Student: The site on this DUF1844 domain-containing protein from Armatimonadota is largely helical and mixes hydrophobic side chains with charges of both signs. How can a nanobody suit both kinds of surface?

Target: MDKAAGEPKEPIDVHLLAAVMAEQLAGIAWCKLGLQPDPVTGKIEKDLDQAKTAIDLVAYLATVVDPKLDEDDRRRMNGLVRDLRLNYVEKRKEAGDGS

Starting nanobody: QVQLVESGGGLVQAGGSLRLSCTASGRTFSINAMAWFRQAPGKEREFLATVTWGLGLTYYMDSVKGRFTISRDKGKNTVYLQMDSLKPEDTAVYYCTAMRLGIGSESYWGQGTQVTVSS

Co-folded model of the target and the binder:
């Protein structure tokens, strides 16, 4: 018989929050690269300056969470950062070619 | 707004294994982490493990690291807890949570599932 969960009172873990923030910013970075619809407007629109800002934040947050990650998780995070950067370079080349 | 349904609990002998499942439904789009807690009779509820929803990054309490594994299946909106090398001390009600971490954080809780480890 259980009681409904009374909430445990644990302080927010900054590394867990940083991991969640990195994932959210990566999602926005994909949008600003023009590869996913914007979650507010539903439209696909590139903004490469904002993409770069988001990607740089993801990369920094990845360094913050790195000591807490096991090997498989570290590889997933590093792969995400690398994939975002590669797509940014590719989209920047396209913009320079077709500007 | 989010409903959680836990399953997989039961009676098992020491040294055995169980796999718990927890499926989320409702307005789940903002959920960014899921976790397991447990509460033994007469004790405070205890955090065990969490997994992030995006990449599946995991964090464990030292007391269960190596014996318990949290994972998730995004397509089924389900988090799992694989529990190996169970001991009588693991006897507890196990609770699943779903969380939206950030400003104005919210959490949702399942009803709990009983795990009993006999010697």
């Amino acid at each position: 018989m259980d009681k409904a969960a009374g909430e445990p009172k644990e302080p927010i873990d900054v590394h867990l929050l940083a991991a969640v923030m990195a994932e959210q910013l990566a999602g926005i970075a994909w949008c600003k690269l023009g590869l996913q619809p914007d979650p507010v407007t539903g439209k696909i629109e590139k903004d490469l300056d904002q993409a770069k800002t988001a990607i740089d934040l993801v990369a920094y947050l990845a360094t913050v969470v790195d000591p807490k990650l096991d090997e498989d998780d570290r590889r997933r995070m590093n792969g995400l950062v690398r994939d975002l950067r590669l797509n940014y370079v590719e989209k920047r080349k396209e913009a320079g070619d077709g500007s | 707004q989010v409903q959680l349904v836990e399953s997989g609990g039961g009676l098992v002998q020491a040294g055995g294994s169980l796999r718990l499942s927890c499926t989320a439904s409702g307005r789940t789009f903002s959920i960014n982490a899921m976790a397991w807690f447990r509460q033994a009779p007469g004790k405070e509820r205890e955090f065990l493990a969490t997994v992030t929803w995006g990449l599946g990054l995991t964090y464990y309490m030292d007391s269960v690291k190596g014996r318990f594994t949290i994972s998730r299946d995004k397509g089924k909106n389900t988090v799992y807890l694989q529990m190996d090398s169970l001991k009588p001390e693991d006897t507890a009600v196990y609770y699943c949570t779903a969380m939206r971490l950030g400003i104005g954080s919210e959490s949702y809780w399942g009803q709990g599932t009983q795990v009993t480890v006999s010697s």

Tutor: We can compare each variant with the best design so far, the reference. None of these binders has been made or tested, and all structures and binding effects are predictions. Numbering runs sequentially along each chain rather than by an antibody scheme.

Student: The binder's Leu101, in CDR3, rests against target Leu16 and Leu17. Does L101A improve binding?

Tutor: No, predicted binding is worse, and the variant has no reliable pose. Alanine is probably too short to cover those leucines.

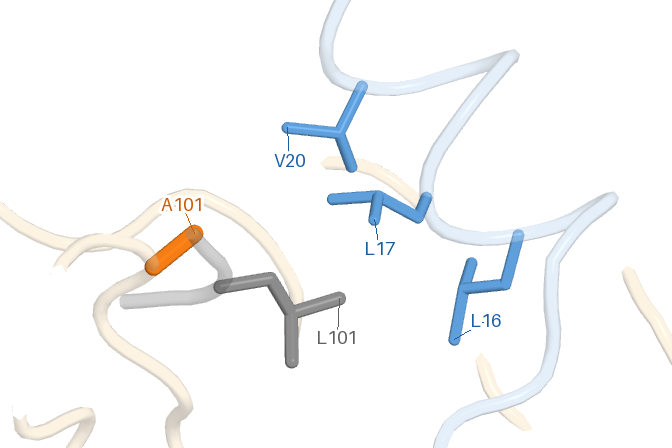
L101A, overlaid on the reference pose, near Leu16, Leu17 and Val20, with the old side chain gray, the new one orange and target residues blue. Each close-up shows one of several predicted models, with close polar atoms joined by dashes; some don't hold up in repeat predictions, and the text doesn't count them.

Student: Leu57, in CDR2, touches target Leu69 and Asp73. Does L57F sacrifice binding strength?

Tutor: No, predicted strength improves. Phenylalanine keeps both contacts and adds target Arg76 and Met77, while binder Ala33 gains contact with target Leu16. The broader ring likely covers this patch more fully. L57F joins the reference.

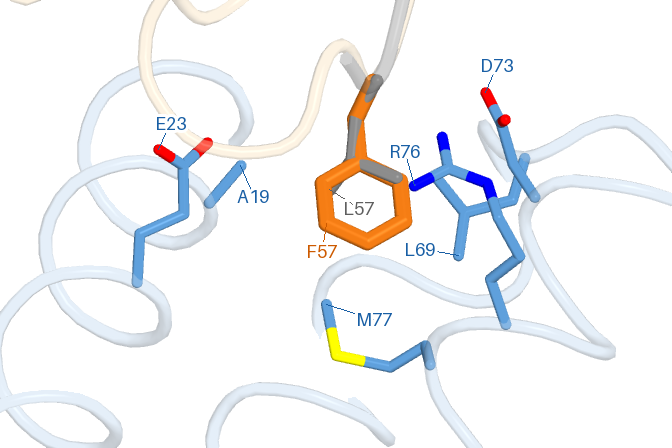
L57F with target Leu69, Asp73, Arg76 and Met77.

Student: Tyr59, in CDR2, lies against target Lys68. How would affinity compare with Y59N?

Tutor: Computed affinity is roughly unchanged, so Tyr59 stays. Asparagine still touches Lys68, suggesting that the tyrosine ring contributes little as it sits.

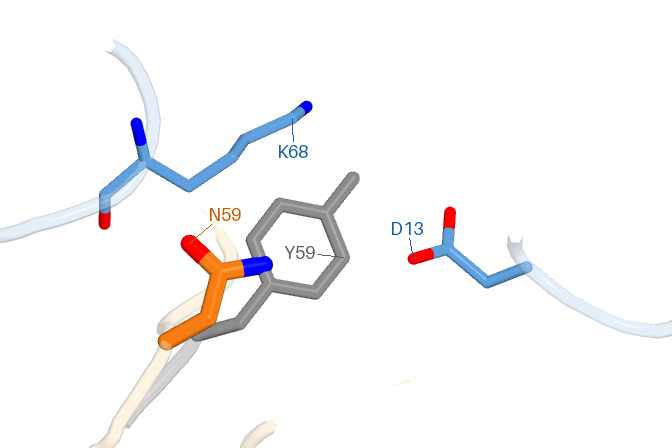
Y59N with target Asp13 and Lys68.

Student: Thr52, in CDR2, hydrogen-bonds to target Glu23. What does T52I do to complex formation?

Tutor: It is predicted to be strongly disfavoured, with no dependable pose. Isoleucine lacks the hydroxyl and is bulkier, so it may both crowd the carboxylate and deprive it of a partner.

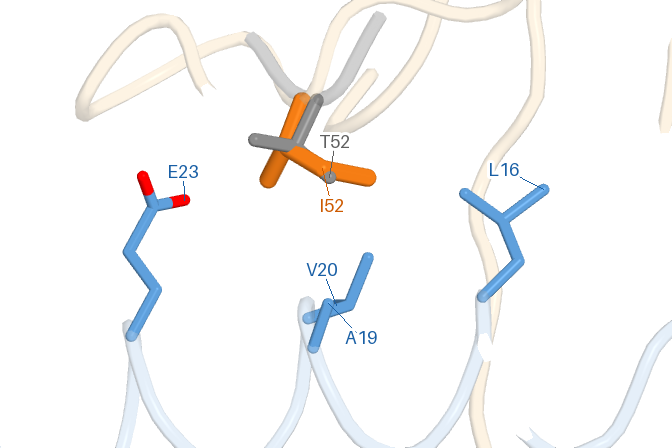
T52I with target Leu16, Ala19, Val20 and Glu23.

Student: Asn32, in CDR1, contacts target Val20. Would N32K make binding worse or better?

Tutor: Worse, in the model. Lysine still reaches Val20, but a long, charged side chain is probably a poor neighbour for valine.

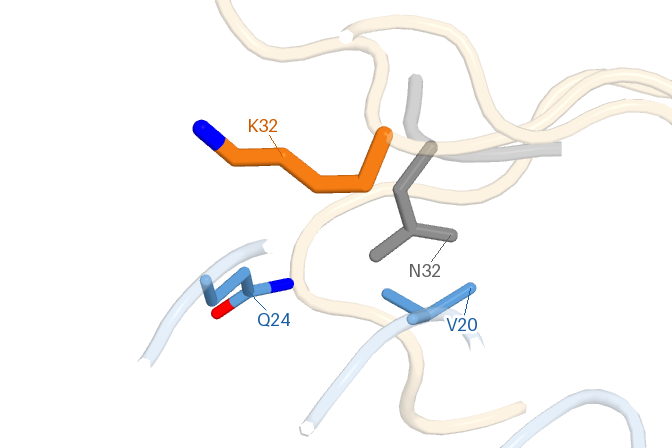
N32K with target Val20 and Gln24.

Student: Thr58, in CDR2, makes a backbone hydrogen bond to target Asp73. True or false: T58L strengthens binding.

Tutor: False; predicted binding is far weaker, and no pose is trustworthy. Leucine could in principle make the same backbone bond, so the trouble may be a greasy side chain beside an acid.

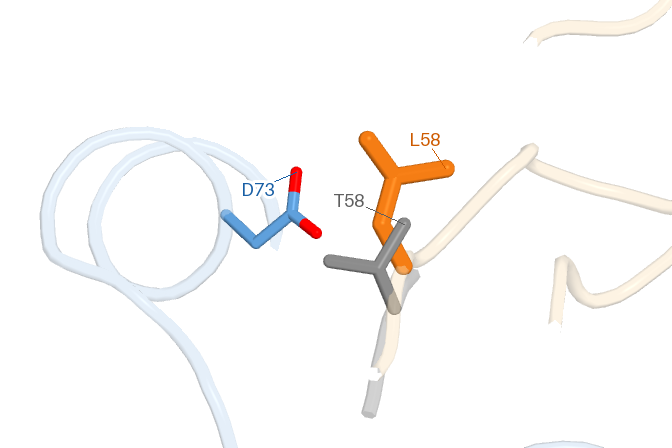
T58L with target Asp73.

Student: Gly54, in CDR2, bonds through its backbone to target Glu23. Does G54S help binding?

Tutor: No, predicted binding stays about the same. Serine keeps the bond and also leans against Glu23, apparently to little effect. Glycine remains.

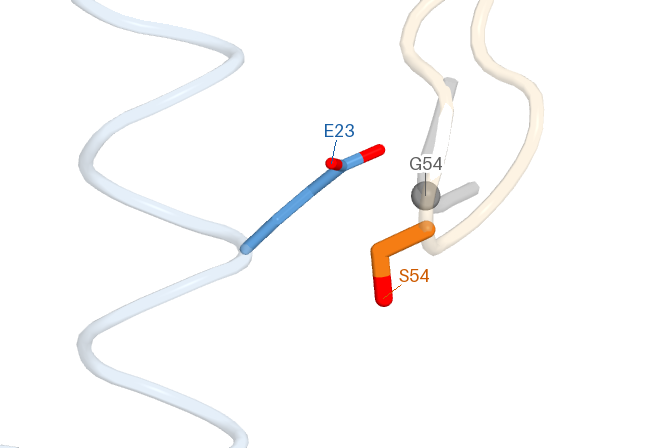
G54S with target Glu23.

Student: Gly102, in CDR3, only grazes target Leu17. Does G102S cost any strength?

Tutor: No, computed strength is preserved, though with no gain the reference stands. Serine also just brushes Leu17, so this position seems peripheral.

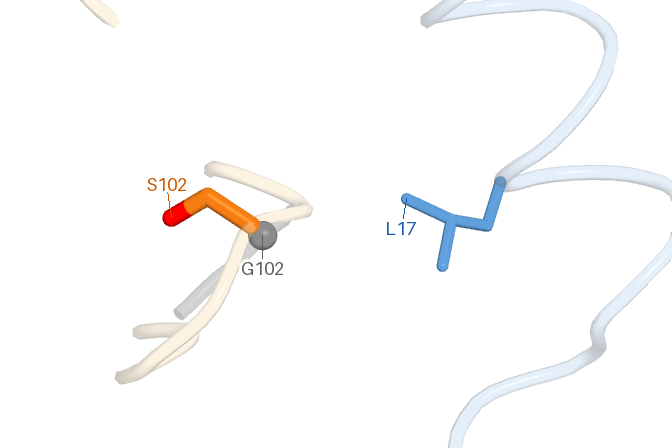
G102S with target Leu17.

Student: Phe57 covers target Leu69, Asp73, Arg76 and Met77. Imagine the reference with F57K. How does its affinity compare?

Tutor: It is predicted to be much lower, without a credible pose. Although Asp73 could offer a charge partner, lysine probably loses the ring's hydrophobic coverage and may be repelled by Arg76.

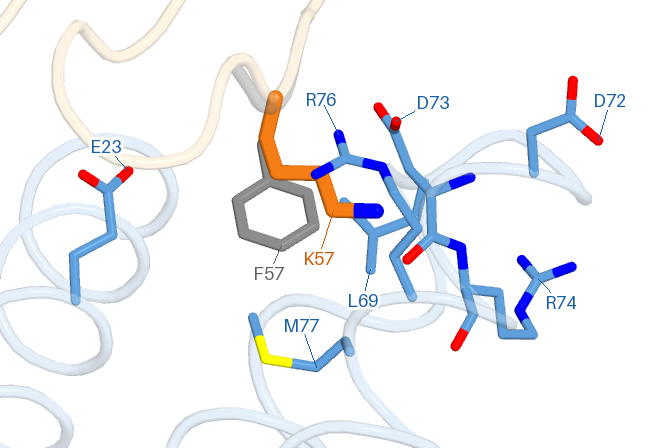
F57K, overlaid on the reference pose, near target Leu69, Asp73, Arg76 and Met77.

Student: Back to Thr58 and its backbone bond to target Asp73. How does T58D affect complex formation?

Tutor: The prediction disfavours it. The backbone bond survives, but the new carboxylate sits close to target Asp70 and Asp73, where like charges presumably repel.

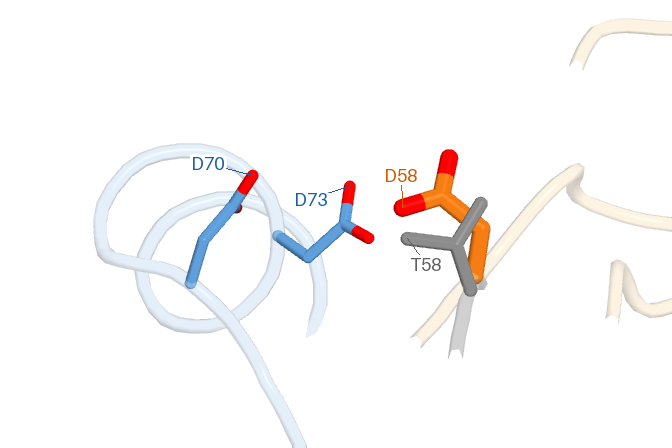
T58D with target Asp70 and Asp73.

Student: And at Asn32, against target Val20, would N32R be better or worse?

Tutor: Worse, by prediction, and its pose is uncertain. Together with the lysine variant, this suggests that long, positive side chains fit poorly here.

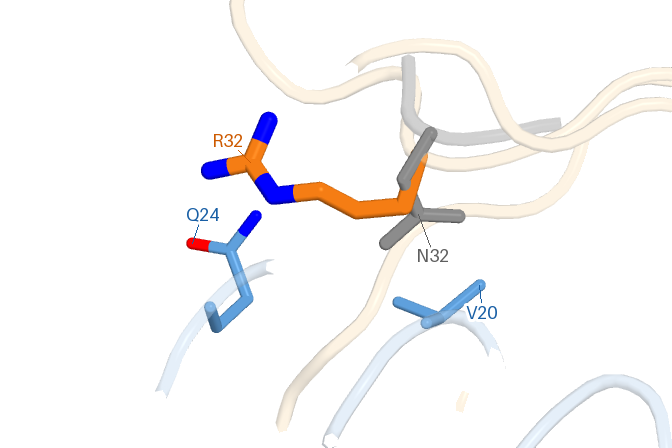
N32R with target Val20 and Gln24.

Student: True or false: T58Q, replacing the threonine whose backbone bonds to target Asp73, strengthens binding.

Tutor: False; modelled binding gets weaker. Glutamine retains the backbone bond, so the contacts don't explain the loss. Being polar is apparently not enough.

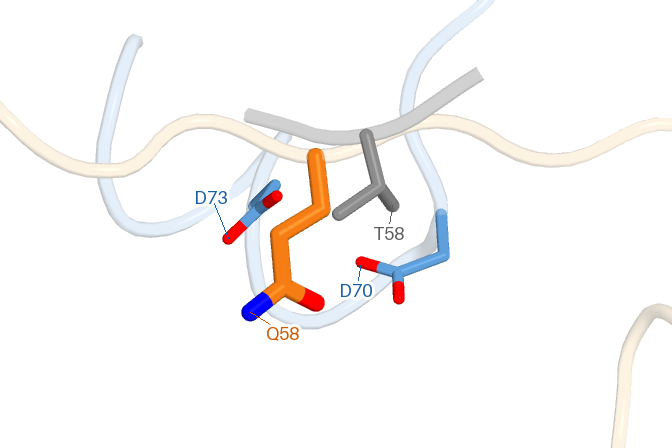
T58Q with target Asp70 and Asp73.

Student: Tyr59 still rests on target Lys68. Does Y59F make the nanobody bind better?

Tutor: Yes, predicted binding goes up. Phenylalanine keeps Lys68 and adds target Leu16, Ala19, Val65 and Leu69, although binder Ala33 loses its packing against Leu16. Without the hydroxyl, the ring can probably settle into a hydrophobic patch that neither tyrosine nor asparagine fills well. Y59F is carried forward.

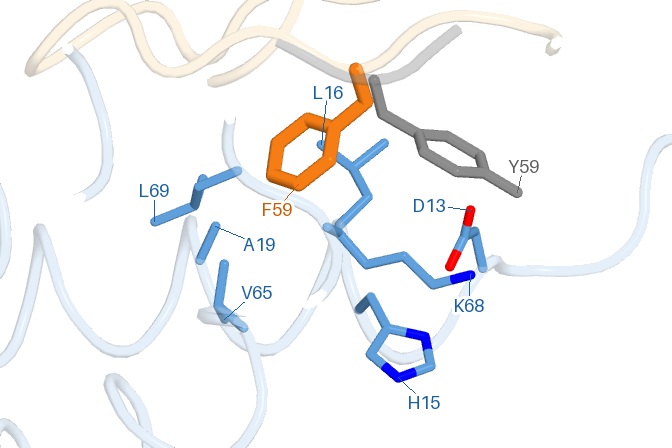
Y59F with target Leu16, Ala19, Val65, Lys68 and Leu69.

Student: Ala33, in CDR1, now just skims target Leu16. Does A33L give up binding strength?

Tutor: Yes, predicted strength drops. Yet leucine presses against Leu16, and binder Leu101 gains contact with target Leu17. These contacts don't account for the result, though the extra bulk may strain the neighbouring loops.

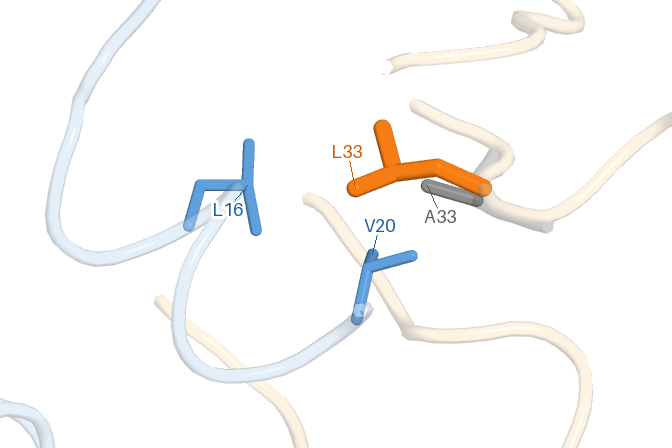
A33L with target Leu16 and Val20.

Student: Leu55, in CDR2, lies against target Glu23 and makes backbone hydrogen bonds to it and to target Arg76. What affinity would an L55I version have?

Tutor: Lower than the reference, as computed. All those interactions persist, and binder Phe57 now touches Glu23 too, so the cause is unclear. Branching next to the backbone may suit this loop less well.

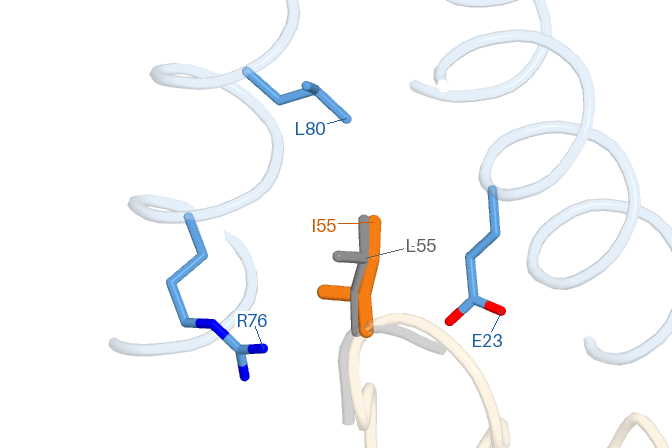
L55I with target Glu23, Arg76 and Leu80.

Student: In the current reference, Thr58 hydrogen-bonds to target Asp73 through both backbone and side chain. What would T58R do to complex formation?

Tutor: It is predicted to be favoured. Arginine keeps the backbone bond and forms salt bridges with target Asp70 and Asp73, which seem to outweigh the nearby positive charge of target Arg76. Of the replacements here, only arginine complements those acids. T58R enters the reference.

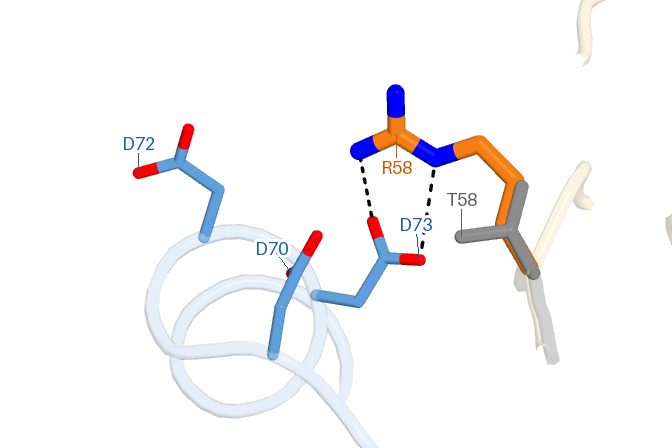
T58R with target Asp70, Asp72 and Asp73.

Student: Which design comes out best overall?

Tutor: The one combining L57F, T58R and Y59F, consecutive positions in CDR2. It is predicted to bind far better than the starting nanobody, and its interface is modelled with confidence.

Final nanobody: QVQLVESGGGLVQAGGSLRLSCTASGRTFSINAMAWFRQAPGKEREFLATVTWGLGFRFYMDSVKGRFTISRDKGKNTVYLQMDSLKPEDTAVYYCTAMRLGIGSESYWGQGTQVTVSS

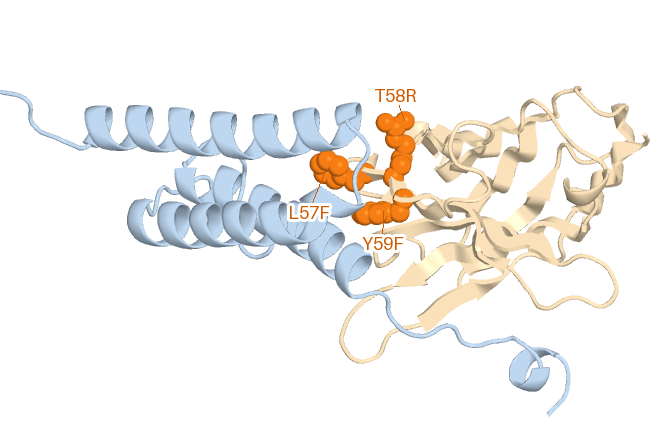
The whole final complex, with the target pale blue, the binder pale orange and the side chains that differ from the start as orange spheres.

Student: So what does this target want from a binder?

Tutor: The predictions favour an interface centred on CDR2. Phenylalanine suits binder position 57, over target Leu69, Arg76 and Met77, and position 59, against target Leu16, Ala19, Val65 and Leu69. Between them, position 58 does best with arginine, facing target Asp70 and Asp73. Target Glu23 is served by the binder's Thr52 hydroxyl and the backbone of positions 54 and 55, while binder Leu101 helps cover target Leu16. Serine is tolerated at binder positions 54 and 102, without benefit.

On the binder, the predictions argue most strongly against isoleucine at 52, lysine at 57 and leucine at 58. They also disfavour long, positive side chains at 32, leucine at 33, isoleucine at 55, aspartate or glutamine at 58, and alanine at 101. Overall, they favour rings on the hydrophobic patches and positive charge where it can reach the paired aspartates.